User: The target is small ribosomal subunit protein uS11 from a Berkelbacteria bacterium. Where does this 70-residue minibinder sit on it?

Target: MAPTSSKKTKKHIKLPKARVYIHTSFNNTIITITDLNGNAYGFASAGTCGYKGTRKATPYAATVTANAIIDKLKNFGTNEIEIYISGVGVGRDTALRAFANSGLTIAAIKDRTPIAFNGPRPKKPRRV

Starting binder: PPYTEDDGEDLMLELLAMFPRFVMRDYTQEEYDMLYDHLDYILDLLIEGASAEEVDRAADRFRRDIRAAQ

This is the structural model for those sequences.
């Protein structure tokens, strides 16, 4: 039985290859670092970077969020990432651009945005 | 008492790890928006220093919702 770890120091986490999950919507961007097995090691969002309300939905907030993740990845010694992106929003392209400019090797970009968009039974438009 | 920063981070990492598994299967835009907004709400509770009991209730509801979306 492994003890529950609440270690305060993270000085020796090494993650040479990581996955980066970018979740975007109209209201926010949340980005998560995992290992190749899906275990989470870090995250950032527009909220953790100090943005509130509509400012969370800006390209600038998405850039700041992505840069926070890039810093964490560099502290983990990461050389290579696989990017999984889900959702549509204003921060989607901005976050991807930040990772492309980071110096990290991007091994793959995979889009997991919901698929039923062109399915055999298109959903009726909703009135709101 | 509120979650500490470290315990809040650990909670969010747990919940966020469930979300990638969810997006590897078929889901609707409505399911995605509901679950994503719920994660964002939990994160706001942690940032604002809400009580651990309030955070735990929100987290338990998220766990139910993501499992039911299966």
């Amino acid at each position: 039985m492994a003890p529950t770890s609440s270690k305060k120091t993270k000085k020796h986490i090494k993650l040479p290859k990581a996955r980066v999950y970018i979740h975007t919507s109209f209201n926010n961007t949340i980005i998560t670092i995992t290992d190749l097995n899906g275990n989470a090691y870090g995250f950032a969002s527009a909220g953790t970077c100090g943005y509130k309300g509509t400012r969370k939905a800006t390209p600038y907030a998405a850039t700041v969020t992505a840069n926070a993740i890039i810093d964490k990845l560099k502290n983990f010694g990461t050389n290579e990432i696989e990017i999984y992106i889900s959702g549509v929003g204003v921060g989607r392209d901005t976050a991807l651009r930040a990772f492309a400019n980071s110096g990290l090797t991007i091994a793959a970009i995979k889009d997991r945005t919901p698929i039923a968009f062109n399915g055999p039974r298109p959903k009726k438009p909703r009135r709101v | 008492p509120p979650y500490t920063e470290d315990d809040g981070e650990d909670l969010m990492l747990e919940l966020l790890a469930m979300f990638p598994r969810f997006v590897m299967r078929d889901y609707t835009q409505e399911e995605y928006d509901m679950l994503y907004d719920h994660l964002d709400y939990i994160l706001d509770l942690l940032i604002e220093g809400a009580s651990a009991e309030e955070v735990d209730r929100a987290a338990d509801r998220f766990r139910r919702d993501i499992r039911a979306a299966q």

Model: Its first two helices cover target strands bearing Tyr21, His23, Ile30 and Phe43, and reach neighbouring loops and helices. All structures and binding effects here are computed, not measured, with each outcome reflecting how a structure prediction model judges the interface. Each variant is compared with the template, the best design so far.

User: Does L43K tighten or loosen binding?

Model: It loosens it, by the look of the prediction. In helix 2, binder Leu43 rests against target Phe43 and Thr48. Lysine keeps only Thr48, the binder shifts, and its Tyr36 no longer nestles against target Asn28.

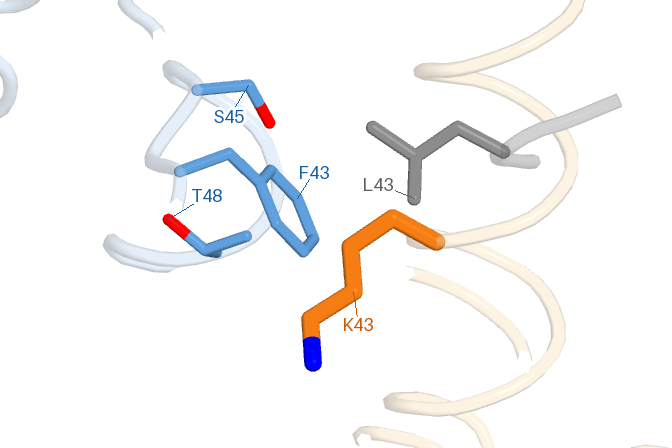
L43K near target Phe43, Ser45 and Thr48, with the old side chain gray, the new orange and target residues blue. Here and below, any dashes link polar atoms that lie close in one sampled model; the text goes by what most predictions agree on, which may be fewer bonds.

User: Suppose I47G is introduced. What happens?

Model: Little change is predicted. Glycine gives up helix 2 contacts with target Gly47 and Thr48, suggesting these are dispensable.

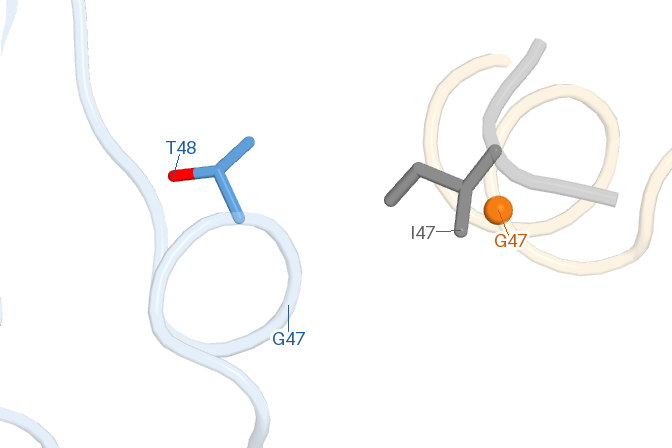
I47G beside target Gly47 and Thr48.

User: How does the L16E variant bind compared with the template?

Model: Far more weakly, according to the model. Binder Leu16, in helix 1, lies against target Ile30 and Phe43. With glutamate, the binder cannot be placed reliably, plausibly because burying a charge on that hydrophobic patch is costly.

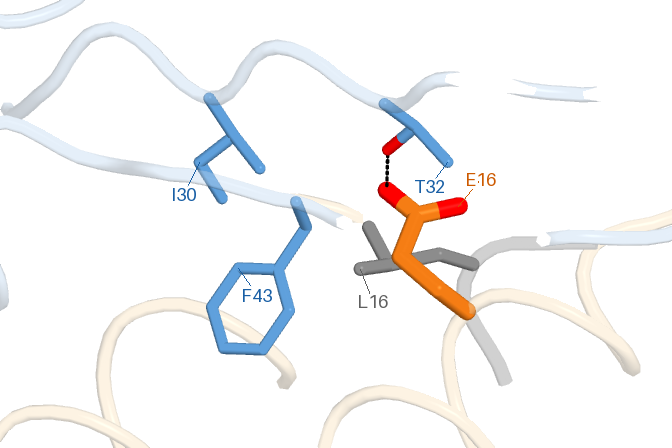
L16E with target Ile30, Thr32 and Phe43.

User: Is D40L predicted to be the better binder?

Model: No, it is predicted to be comparable. Binder Asp40, in helix 2, hydrogen-bonds to target Asn28 and forms a salt bridge with target Lys56. Leucine instead leans on target Asn28 and Ile30 in a shifted pose, perhaps trading polar bonds evenly for nonpolar contact.

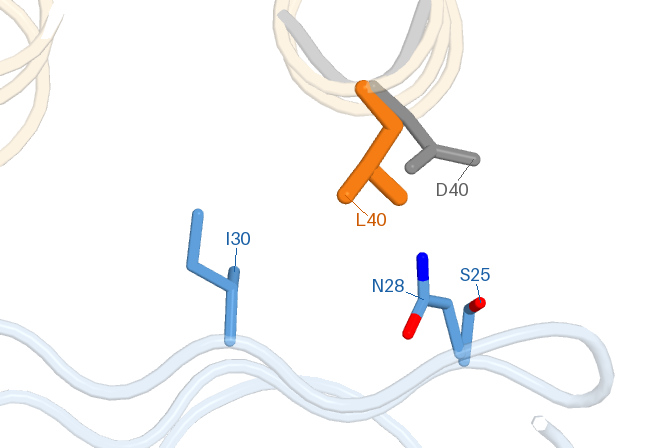
D40L near target Ser25, Asn28 and Ile30, with the old binder laid onto the new pose.

User: With P20N, is binding tightened or loosened?

Model: Tightened, the prediction suggests, and this becomes the template. Asparagine keeps proline's contact with target Tyr21 and adds a hydrogen bond to target His23, which proline's side chain cannot make. Further along helix 1, binder Val23 and Met24 gain contacts with target His23 and Tyr84, respectively.

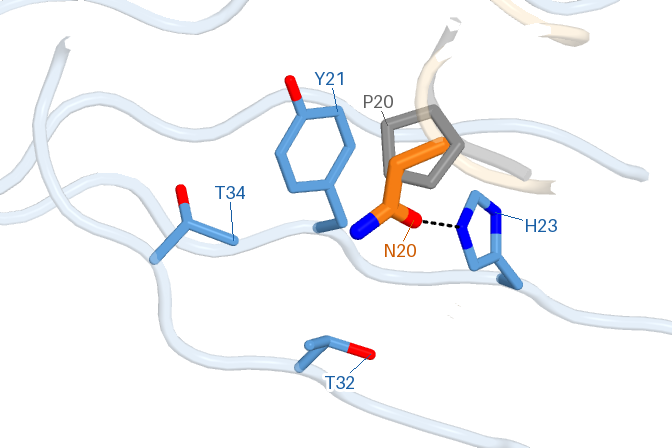
P20N among target Tyr21, His23, Thr32 and Thr34.

User: What would L43V do to binding?

Model: Hardly any change is expected. The shorter valine only grazes target Phe43, Ser45 and Thr48, so leucine's closer packing seems to contribute little.

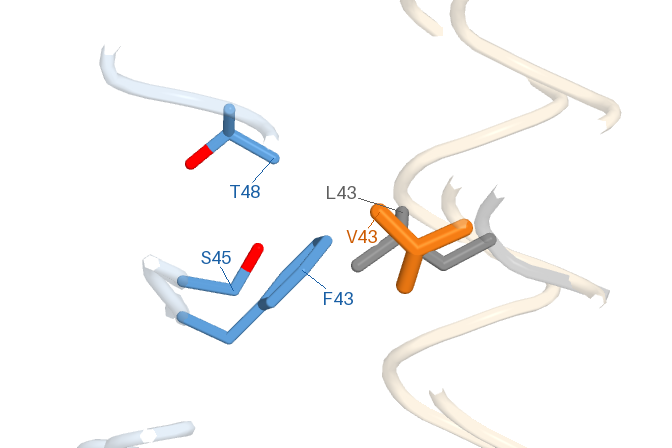
L43V beside target Phe43, Ser45 and Thr48.

User: Describe how V23L compares with the template.

Model: It is modelled as binding more weakly. The backbone hydrogen bond to target Arg112 survives, but valine's contact with target His23 goes, as does binder Met24's packing against Arg112. Despite new contacts elsewhere, the longer side chain may fit poorly.

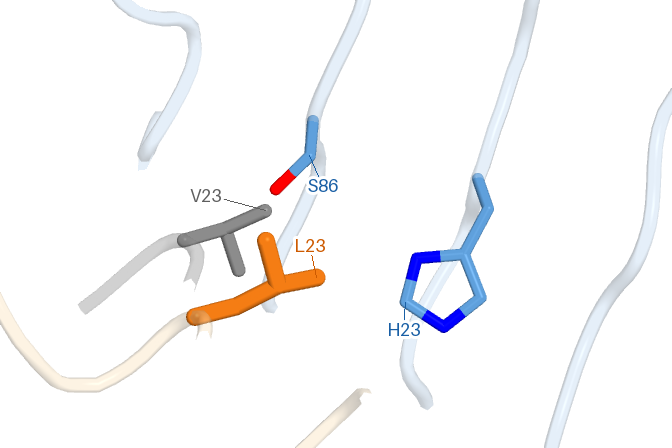
V23L with target His23 and Ser86.

User: Is the L16K variant predicted to bind better?

Model: No, it is predicted to be far worse. Lysine hydrogen-bonds to target His23 and Thr32 and still touches Ile30, but loses Phe43. Those bonds probably cannot repay burying a charge, and both signs now fare badly here.

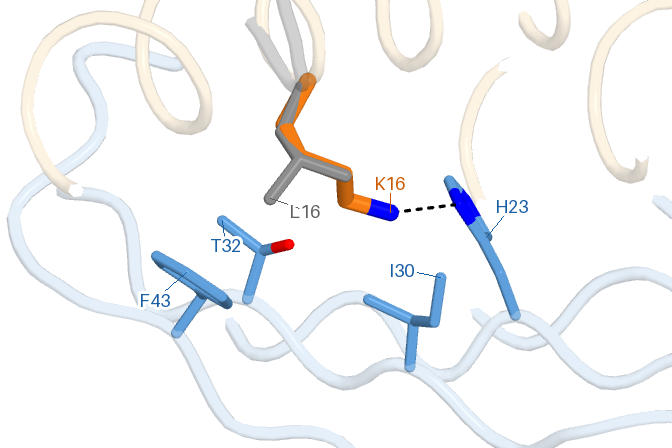
L16K among target His23, Ile30, Thr32 and Phe43.

User: Is binding tighter or looser with Y36A?

Model: Seemingly neither, as computed. Binder Tyr36, in helix 2, touches target His23, Thr24, Ser25, Asn28 and Ile30 and hydrogen-bonds to the backbone there. Alanine merely brushes Ser25. A new hydrogen bond from binder Asp37 to target Asn27 may compensate, but the contacts don't fully explain this tolerance.

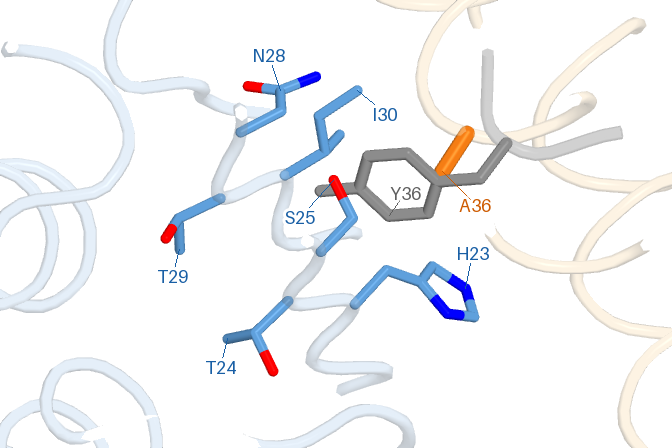
Y36A with target His23, Thr24, Ser25, Asn28, Thr29 and Ile30.

User: Suppose the binder carries L16I. What follows?

Model: Binding is expected to weaken. Isoleucine keeps target Phe43 but exchanges Ile30 for Thr32, while binder Glu9 loses its contact with Phe43. Shape apparently matters here as well as hydrophobicity.

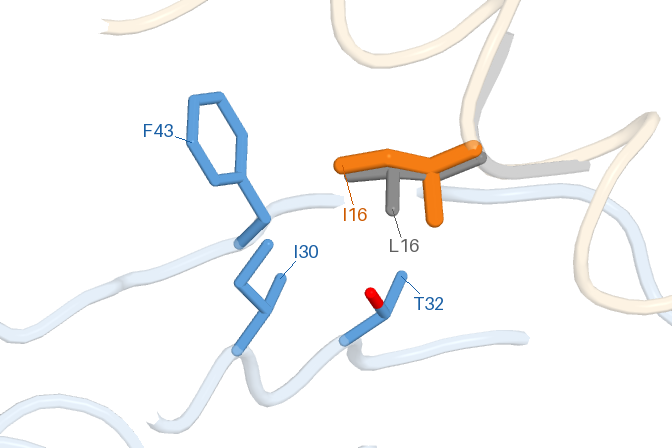
L16I beside target Ile30, Thr32 and Phe43.

User: How does R25Y bind relative to the template?

Model: About equally, in the model. Either side chain at this binder loop position only skims target Arg112, so little seems to be at stake.

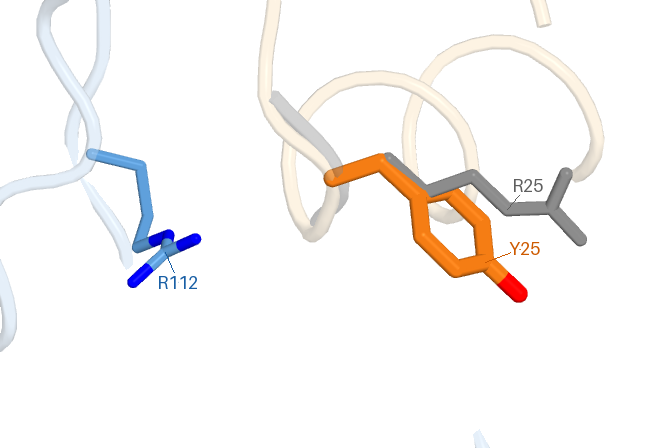
R25Y near target Arg112.

User: Does Y36F make a better binder?

Model: Yes, it is predicted to, and the mutation is carried forward. Phenylalanine keeps the ring's contacts while shedding tyrosine's hydrogen bonds to the backbone of target His23 and Asn28. Perhaps the hydroxyl costs more to strip of water than those bonds return. That would also fit alanine breaking even, having lost both a helpful ring and a costly hydroxyl.

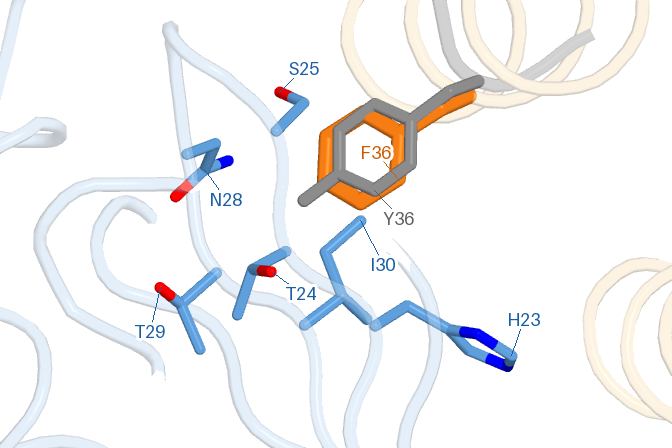
Y36F among target His23, Thr24, Ser25, Asn28, Thr29 and Ile30.

User: Does E30A strengthen or weaken binding?

Model: Neither, going by the prediction. This helix 2 position makes no lasting target contact as either glutamate or alanine.

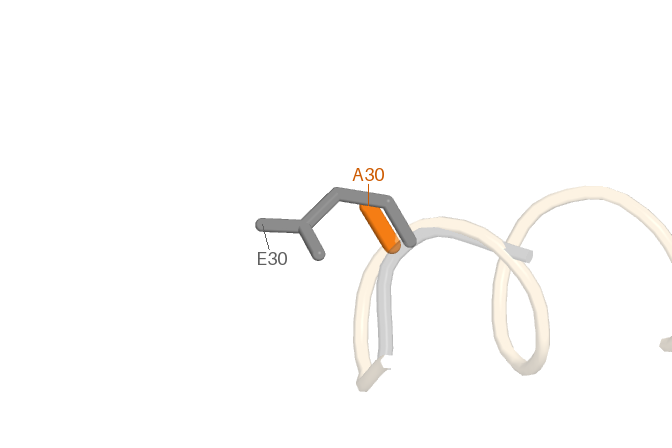
E30A, with no target residue close enough to draw.

User: What happens if L43D is introduced?

Model: Binding is expected to improve, making this the template. Aspartate replaces leucine's contacts with target Phe43 and Thr48 by a hydrogen bond to target Ser45. Since neighbouring binder acids pair with target Lys56, the region may favor negative charge, consistent with lysine hurting and valine changing little.

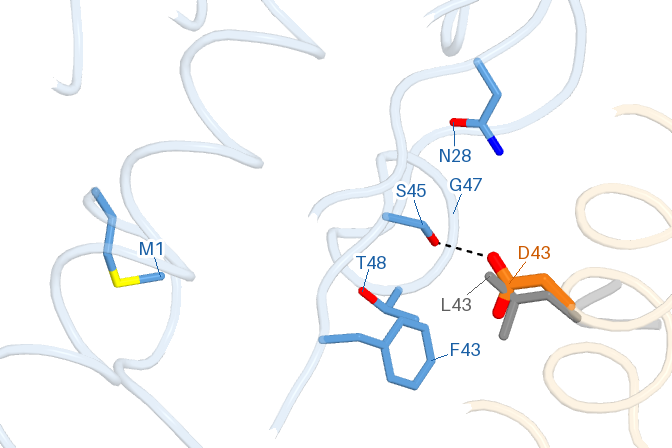
L43D with target residues including Asn28, Phe43, Ser45 and Thr48.

User: Describe the binding of Q29R against that of the template.

Model: It is modelled as tighter, and the mutation is kept. In helix 2, binder Gln29 touches target Pro114. Arginine instead lies against target Phe117 and hydrogen-bonds to its backbone, probably helped by its greater reach.

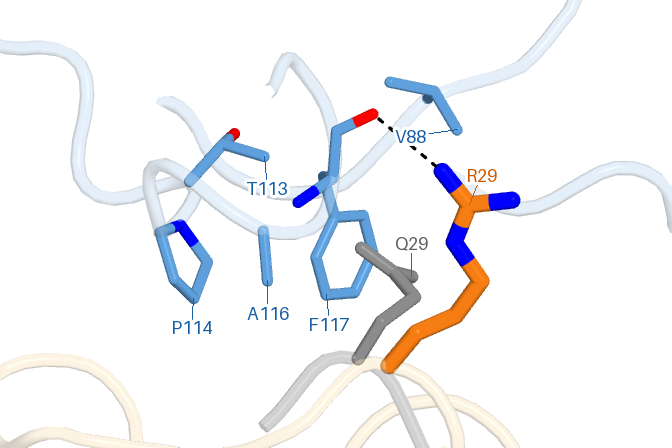
Q29R near target Val88, Thr113, Pro114, Ala116 and Phe117.

User: Is N20H predicted to improve on the template?

Model: No, it is predicted to be worse, so asparagine stays. Histidine retains the contact with target Tyr21 and the hydrogen bond to His23, and adds packing against target His23 and Thr32. Contacts also grow elsewhere, so they don't explain the decline.

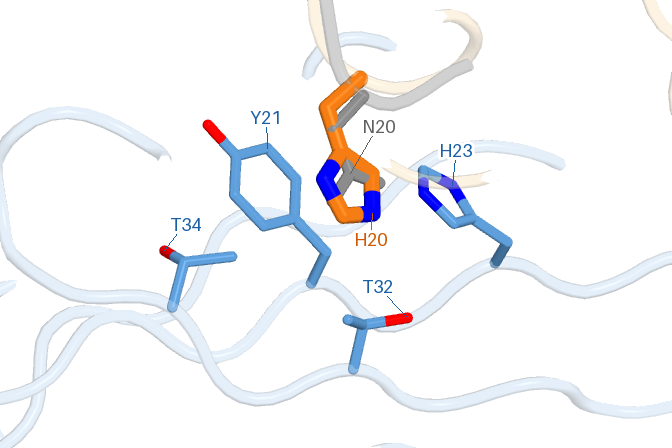
N20H among target Tyr21, His23, Thr32 and Thr34.

User: Which design is best overall?

Model: The P20N/Q29R/Y36F/L43D variant, which has a confidently modelled interface and is predicted to bind far better than the starting design.

Its sequence: PPYTEDDGEDLMLELLAMFNRFVMRDYTREEYDMLFDHLDYIDDLLIEGASAEEVDRAADRFRRDIRAAQ

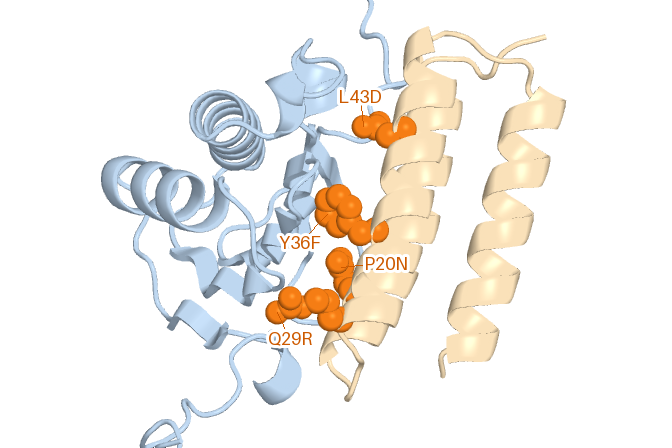
The whole final complex, target pale blue and binder pale orange, with the P20N/Q29R/Y36F/L43D side chains as orange spheres.

User: What does this target want from a binder?

Model: In helix 1, the predictions favor Leu16 against target Ile30 and Phe43, with Asn20 hydrogen-bonding to target His23 and compact Val23 beside it. In helix 2, they favor long Arg29 reaching target Phe117, a ring without a hydroxyl at 36, and a short acid at 43 to bond with target Ser45. Binder Leu13, Tyr27 and Tyr32 also line the interface, but their preferences are untested.

Binder positions 25, 30, 40 and 47 tolerate the mutations tried, without gain. The predictions argue most strongly against either charge at binder position 16, and also against isoleucine there, histidine in place of Asn20, leucine at 23 and lysine at 43.